# Antibody Fv design against the trigger factor FKBP domain

The starting Fv covered a mixed surface on the FKBP-type PPIase domain of *Thermodesulfovibrio yellowstonii* trigger factor: an aromatic patch bordered by an exposed strand, a glycine–proline loop and an acidic loop. All structures and binding changes here were computed, and none was measured.

Target sequence: EDLVVIDYTTDIGKEAKDYIYKLGAGPFPEDFSKAIEGKKKDETFSVTIDFPEDSIADFAGKKVNFEITIKEVKRRQNI

Starting Fv: VH: QVQLQQSGAELMKPGASVKISCKATGYTFTRYLIAWVKQRPGHGLEWIGEIDPKNGETNYNEKFKGKATFTADTSSNTAYMQLSSLTSEDSAVYYCARIDFPFGLMGYWGQGTTLTVSS VL: DIQMTQTTSSLSASLGDRVTISCRASQDVSNNLNWYQQKPDGTVKLLIYYAKNVLSGVPSRFSGSGSGTDYSLTISNLEQEDIATYFCQQNRLLPPTFGGGTKLEIK

Binder residues carry H: or L: for the heavy or light chain, and target residues have no prefix. Numbering is sequential along each chain. Each design was built on and compared with the incumbent, the best design so far.

## 1. H:G26P

H:G26, in CDR-H1, only grazed D54 in the target's acidic loop. With proline there, the design ranked about the same, and the starting Fv remained the incumbent. The proline made no consistent contact, suggesting that this position contributed little.

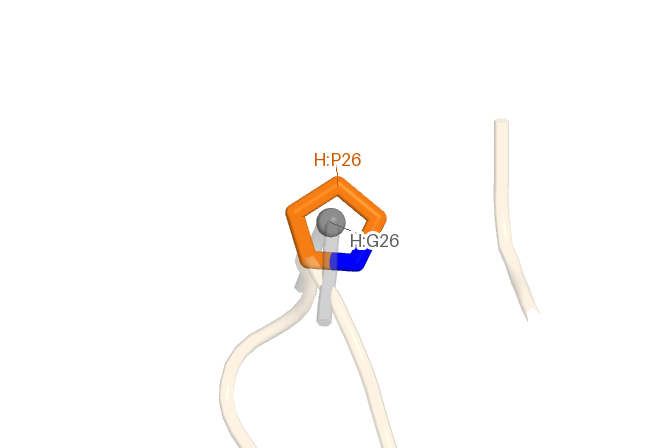
H:G26P is shown with no target residue near enough to draw; close-ups colour the old side chain gray, the new one orange and target residues blue. In every panel, a dashed line is a polar contact in that particular model; the text goes by what most predictions agree on, which may be fewer bonds.

## 2. H:G26N

The same glycine on the fringe of D54 became asparagine. The mutation was predicted to be neutral and was not kept. Asparagine also just brushed D54, probably lying too far out to use its amide.

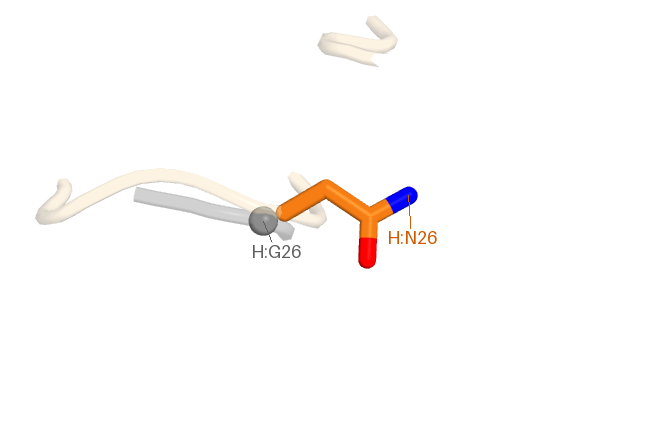
H:G26N is shown with no target residue within drawing range.

## 3. H:D52T

H:D52, in CDR-H2, rested against G26 of the target's glycine–proline loop. Threonine left predicted affinity essentially unchanged, so the incumbent stayed. It made faint contact with A25 and P27, while H:L33 lost touch with G26. The aspartate's charge apparently mattered little.

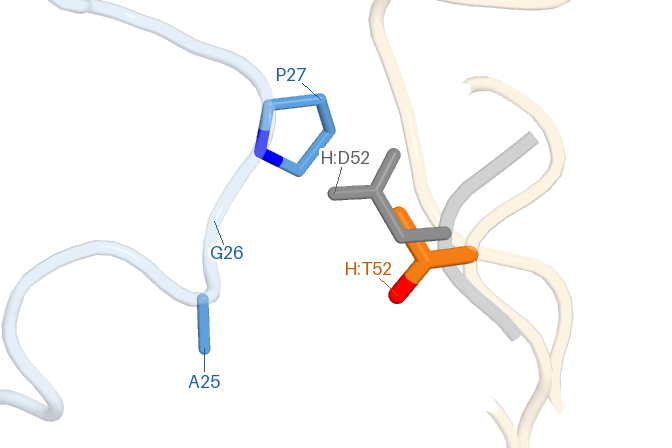
H:D52T is shown beside target A25, G26 and P27.

## 4. H:L33N

The CDR-H1 leucine lay against G26 and P27. Predicted affinity increased with asparagine, and this design became the incumbent. H:N33 hydrogen-bonded to the backbone of A25, and H:R31 gained a backbone-to-backbone hydrogen bond with F28. A loop of small residues leaves its main chain accessible, which probably suited an amide better than a hydrocarbon side chain.

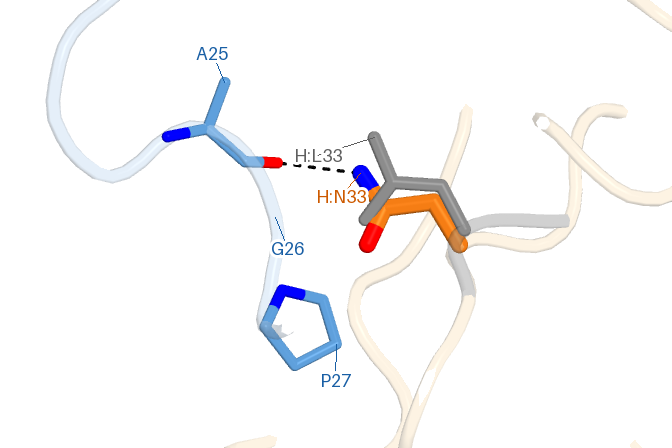
H:L33N is shown beside target A25, G26 and P27.

## 5. H:T28I + H:R98L

Both original residues hydrogen-bonded to D54: H:T28 in CDR-H1 through its own backbone, and H:R98 in CDR-H3 to the target's backbone. The design ranked far worse and was discarded. No binding arrangement could be predicted reliably, so its contacts were unknown. Leucine's inability to replace the arginine's hydrogen bond was a plausible cause, but neither mutation was tested alone.

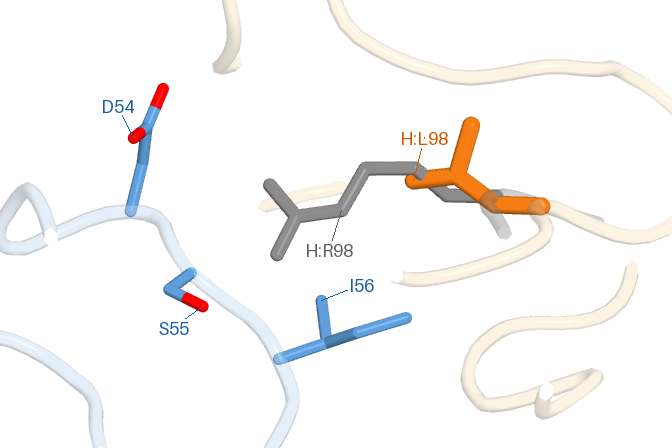
H:R98L is shown with target D54, S55 and I56.

## 6. H:R31G + L:Y50R

H:R31 formed a salt bridge with D54, touched F28 and P52, and shared a backbone hydrogen bond with F28. L:Y50, in CDR-L2, covered E15 and A16 and hydrogen-bonded to the K17 backbone. The pair was predicted to impair binding and was dropped.

H:G31 merely skimmed G26 and P27. L:R50 still lay along E15 and A16, now bonding to the E15 backbone. The heavy-chain mutation removed more interactions and seemed the likelier cause, though the two effects could not be separated.

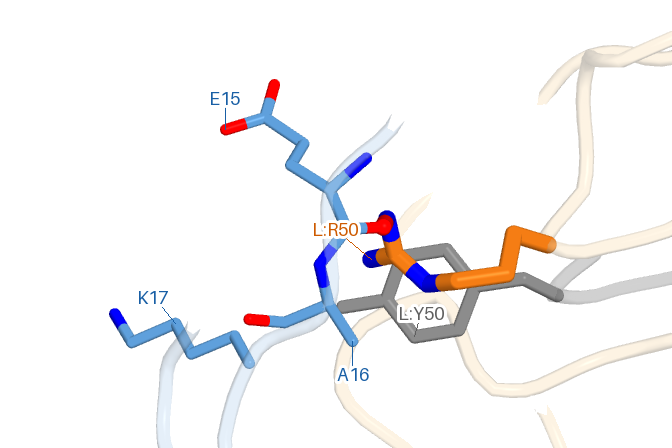
L:Y50R is shown with target E15, A16 and K17.

## 7. H:F101L + L:S30T

H:F101, in CDR-H3, nestled among Y21, F28, P29, F32 and F51, while L:S30 in CDR-L1 hydrogen-bonded to D18. Predicted affinity decreased, leaving the incumbent in place.

H:L101 lay against G26, P27 and F28, away from most of the aromatic patch, and H:R31 lost its hold on F28. L:T30 touched D18 without the hydrogen bond. Reduced hydrophobic coverage, the missing bonds or both could have been responsible.

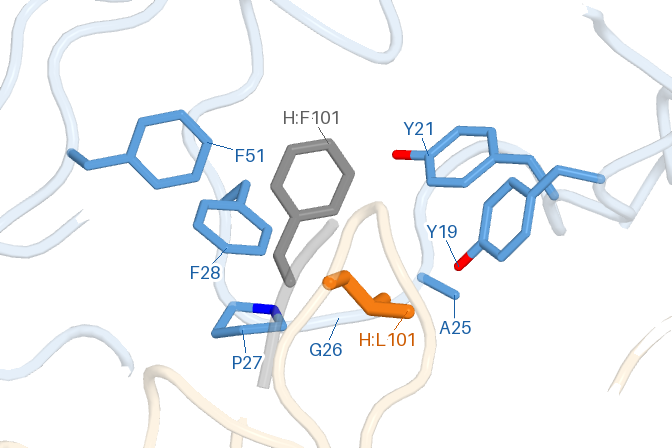
H:F101L is shown among target Y19, Y21, A25, G26, P27, F28 and F51.

## 8. H:P102S + L:N32D

H:P102, in CDR-H3, sat against Y8, F51, F59 and F66, with its backbone hydrogen-bonded to Y19. L:N32, in CDR-L1, lightly touched K17, D18 and Y19. This combination was predicted to be strongly deleterious and was rejected.

The Fv shifted on the target, leaving H:S102 only grazing Y19 and L:D32 without a lasting contact. Polar serine was probably a poor substitute for a proline ring among aromatics, although the new negative charge near D18 may also have contributed.

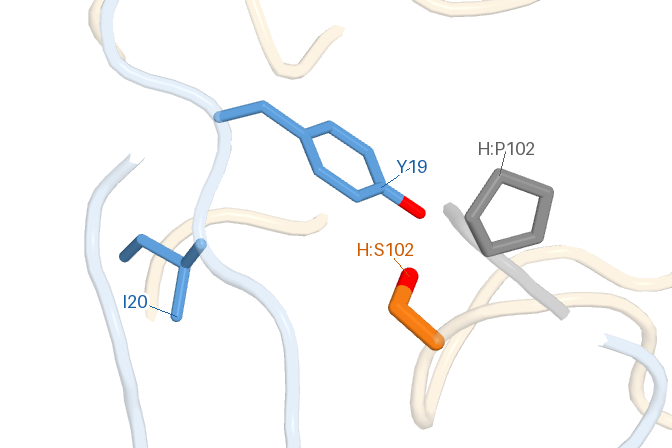
H:P102S is shown with target Y19 and I20, with the old binder superimposed on the new pose.

## 9. H:F101H

Histidine replaced the phenylalanine that contacted Y21, F28, P29, F32 and F51. The mutation was expected to hurt, and the incumbent stood. H:H101 retained only F28, and H:R31 lost its backbone bond to that residue, though H:Y32 gained hydrogen bonds to S55. The likely cost was that the smaller, more polar ring gave up hydrophobic contacts that no neighbour took over.

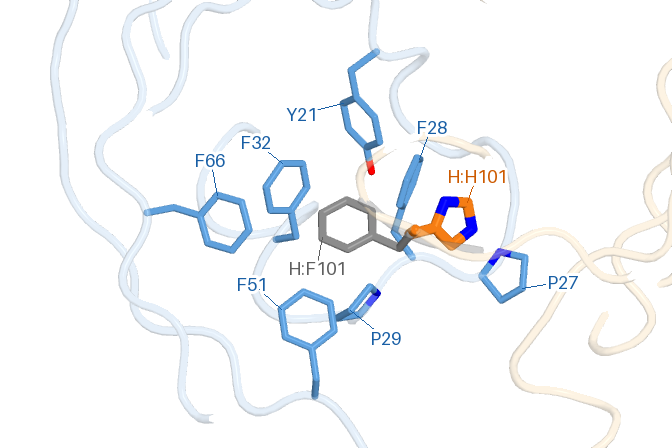
H:F101H is shown among target Y21, P27, F28, P29, F32, F51 and F66.

## 10. L:N32Q + L:L94R

L:N32 had only slight contact with K17, D18 and Y19, and L:L94 in CDR-L3 had no regular partner. The design ranked better and became the incumbent.

L:Q32 leaned on Y19 and hydrogen-bonded to the I20 backbone, while L:R92 gained a bond to the D18 backbone. Glutamine's extra methylene plausibly brought its amide within reach of the strand. L:R94 sat near the similarly charged K22, which offered no obvious benefit, but the individual contributions were unresolved.

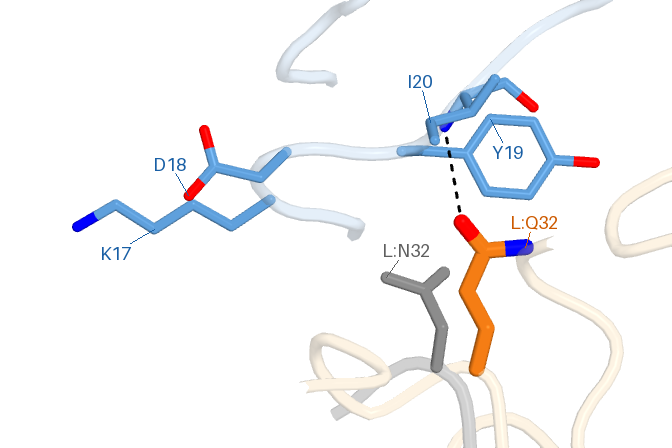
L:N32Q is shown with target K17, D18, Y19 and I20.

## 11. H:F101H

This mutation was made on the incumbent from design 10, where H:F101 touched F28, P29, F32 and F51. It was predicted to improve binding and was carried forward.

H:H101 settled against A25, while H:P102 left F59 and picked up Y21, P29 and F32. Unlike in design 9, a neighbour covered much of the vacated hydrophobic surface. The light-chain mutations, the only sequence differences between those two designs, presumably allowed this rearrangement.

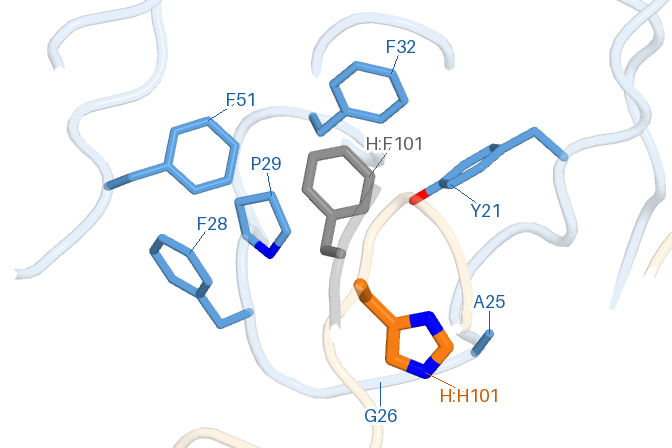
H:F101H is shown among target Y21, A25, G26, F28, P29, F32 and F51.

## 12. H:R31V

H:R31 spanned the two target loops, touching F28 and P52 and pairing with the charge of D54. Predicted affinity decreased sharply with valine, which was not kept. H:V31 reached only P27, and both H:D52 and H:K54 lost contact with that proline. Together with design 6, this suggested that the position needed arginine's reach, its positive charge or both.

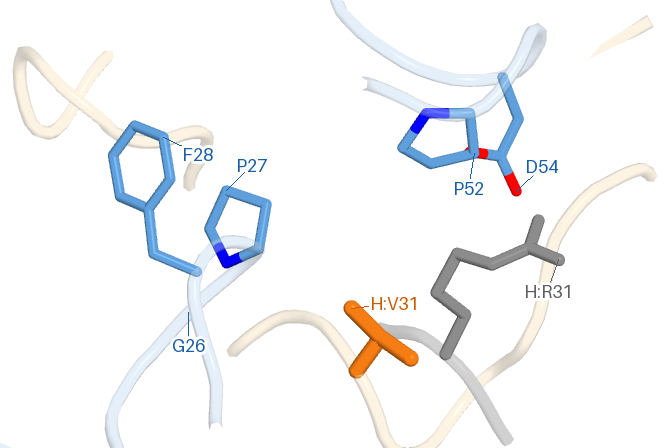
H:R31V is shown with target G26, P27, F28, P52 and D54.

## 13. L:S30P

In the incumbent, L:S30 only brushed K17 and D18. The proline design ranked far worse and was set aside. Its own contacts were equally faint, but CDR-L3 lost the L:R92 backbone bond to K22 and a salt bridge between L:R94 and E1. Proline restricts the backbone and lacks an amide hydrogen, so it may have disturbed CDR-L1 and the adjacent loop.

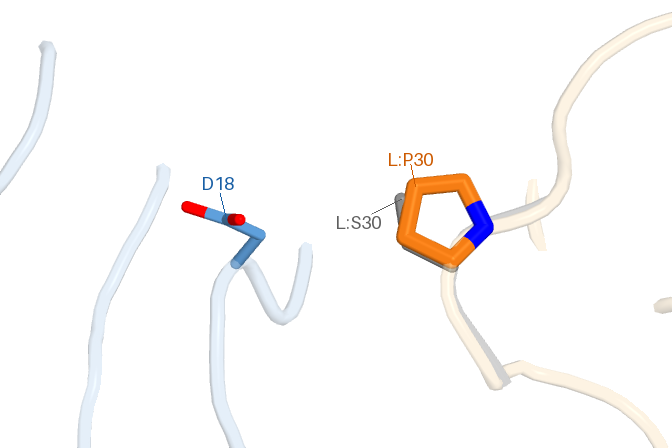
L:S30P is shown beside target D18.

## 14. H:N33Q + L:R92P

H:N33 hydrogen-bonded to the A25 backbone. L:R92 touched I20, bonded to the D18 backbone and used its own backbone to bond to K22. The pair was predicted to be beneficial and gave the new incumbent.

H:Q33 and H:H101 both met G26. L:P92 kept only the I20 contact, while L:S30 took up a bond to the D18 backbone. With hydrogen bonds lost at both mutated sites, the contacts did not readily explain the gain. Proline may have stiffened CDR-L3 favorably, but neither mutation could be credited alone.

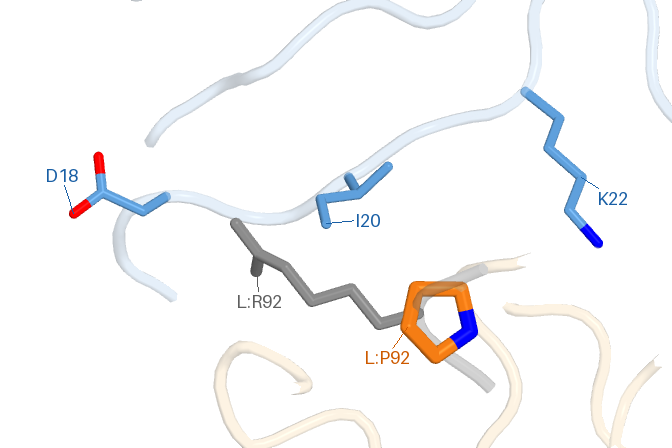
L:R92P is shown with target D18, I20 and K22.

## 15. L:Q32Y + L:V54I

L:Q32 lay against Y19 and I20 and bonded to the I20 backbone, whereas L:V54 in CDR-L2 scarcely reached D58. These mutations were expected to hurt considerably and were not adopted.

L:Y32 contacted K17, D18 and Y19, bonding to the K17 and Y19 backbones, and L:I54 stayed peripheral. Across the interface, H:D52 and H:K54 lost P27, and H:P102 lost P29. The bulky tyrosine may have made its local bonds at the expense of the heavy chain's fit, though its effect was not isolated.

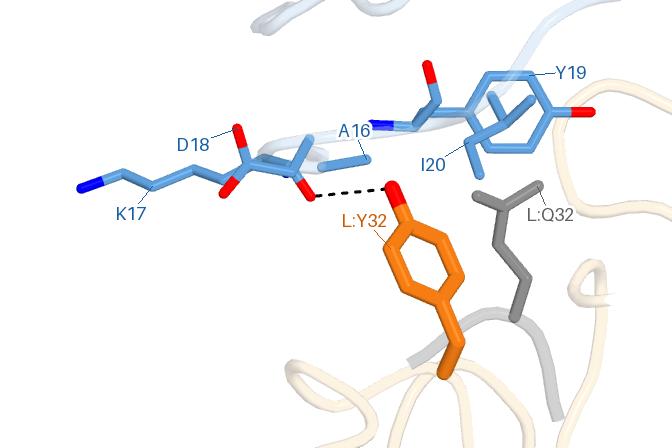
L:Q32Y is shown with target A16, K17, D18, Y19 and I20.

## The resulting Fv

Design 14 was the best overall and ranked far better than the start, with a confidently predicted interface. It carried H:L33Q + H:F101H + L:N32Q + L:R92P + L:L94R.

Final Fv: VH: QVQLQQSGAELMKPGASVKISCKATGYTFTRYQIAWVKQRPGHGLEWIGEIDPKNGETNYNEKFKGKATFTADTSSNTAYMQLSSLTSEDSAVYYCARIDHPFGLMGYWGQGTTLTVSS VL: DIQMTQTTSSLSASLGDRVTISCRASQDVSNQLNWYQQKPDGTVKLLIYYAKNVLSGVPSRFSGSGSGTDYSLTISNLEQEDIATYFCQQNPLRPPTFGGGTKLEIK

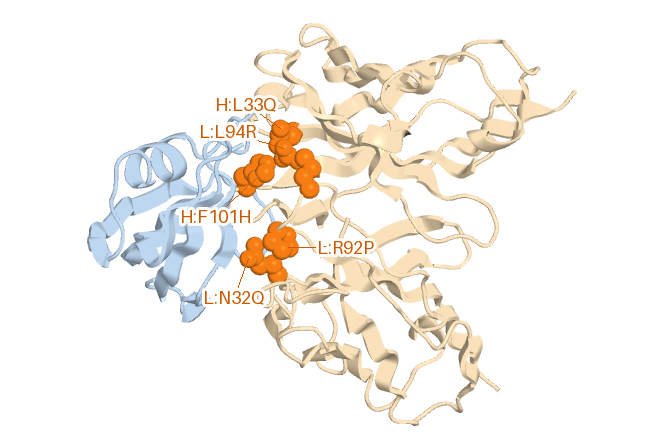
The final complex is shown with the target pale blue, the binder pale orange and side chains that differ from the start as orange spheres.

## What the predictions favored

At the aromatic patch, the predictions favored nonpolar rings from CDR-H3: H:P102 against Y21, P29, F32 and F51, and the unmutated H:F103 against Y8, Y19, F59 and F66. Histidine at H:101 was favored only when the proline covered the surface it vacated.

At the acidic loop, they favored the long, positive H:R31 paired with D54, supported by hydrogen bonds from H:T28, H:Y32 and H:R98. L:Y49 and L:S56 bonded to D58 but were never varied. Amides suited the stretches of accessible backbone: asparagine or glutamine at H:33, and glutamine at L:32, introduced alongside L:R94.

The clearest mutations to avoid were a short side chain at H:31 and proline at L:30, although proline was accommodated at L:92. On evidence from paired mutations only, the predictions also discouraged serine at H:102, leucine at H:101, aspartate or tyrosine at L:32, and hydrophobic replacement of H:T28 and H:R98.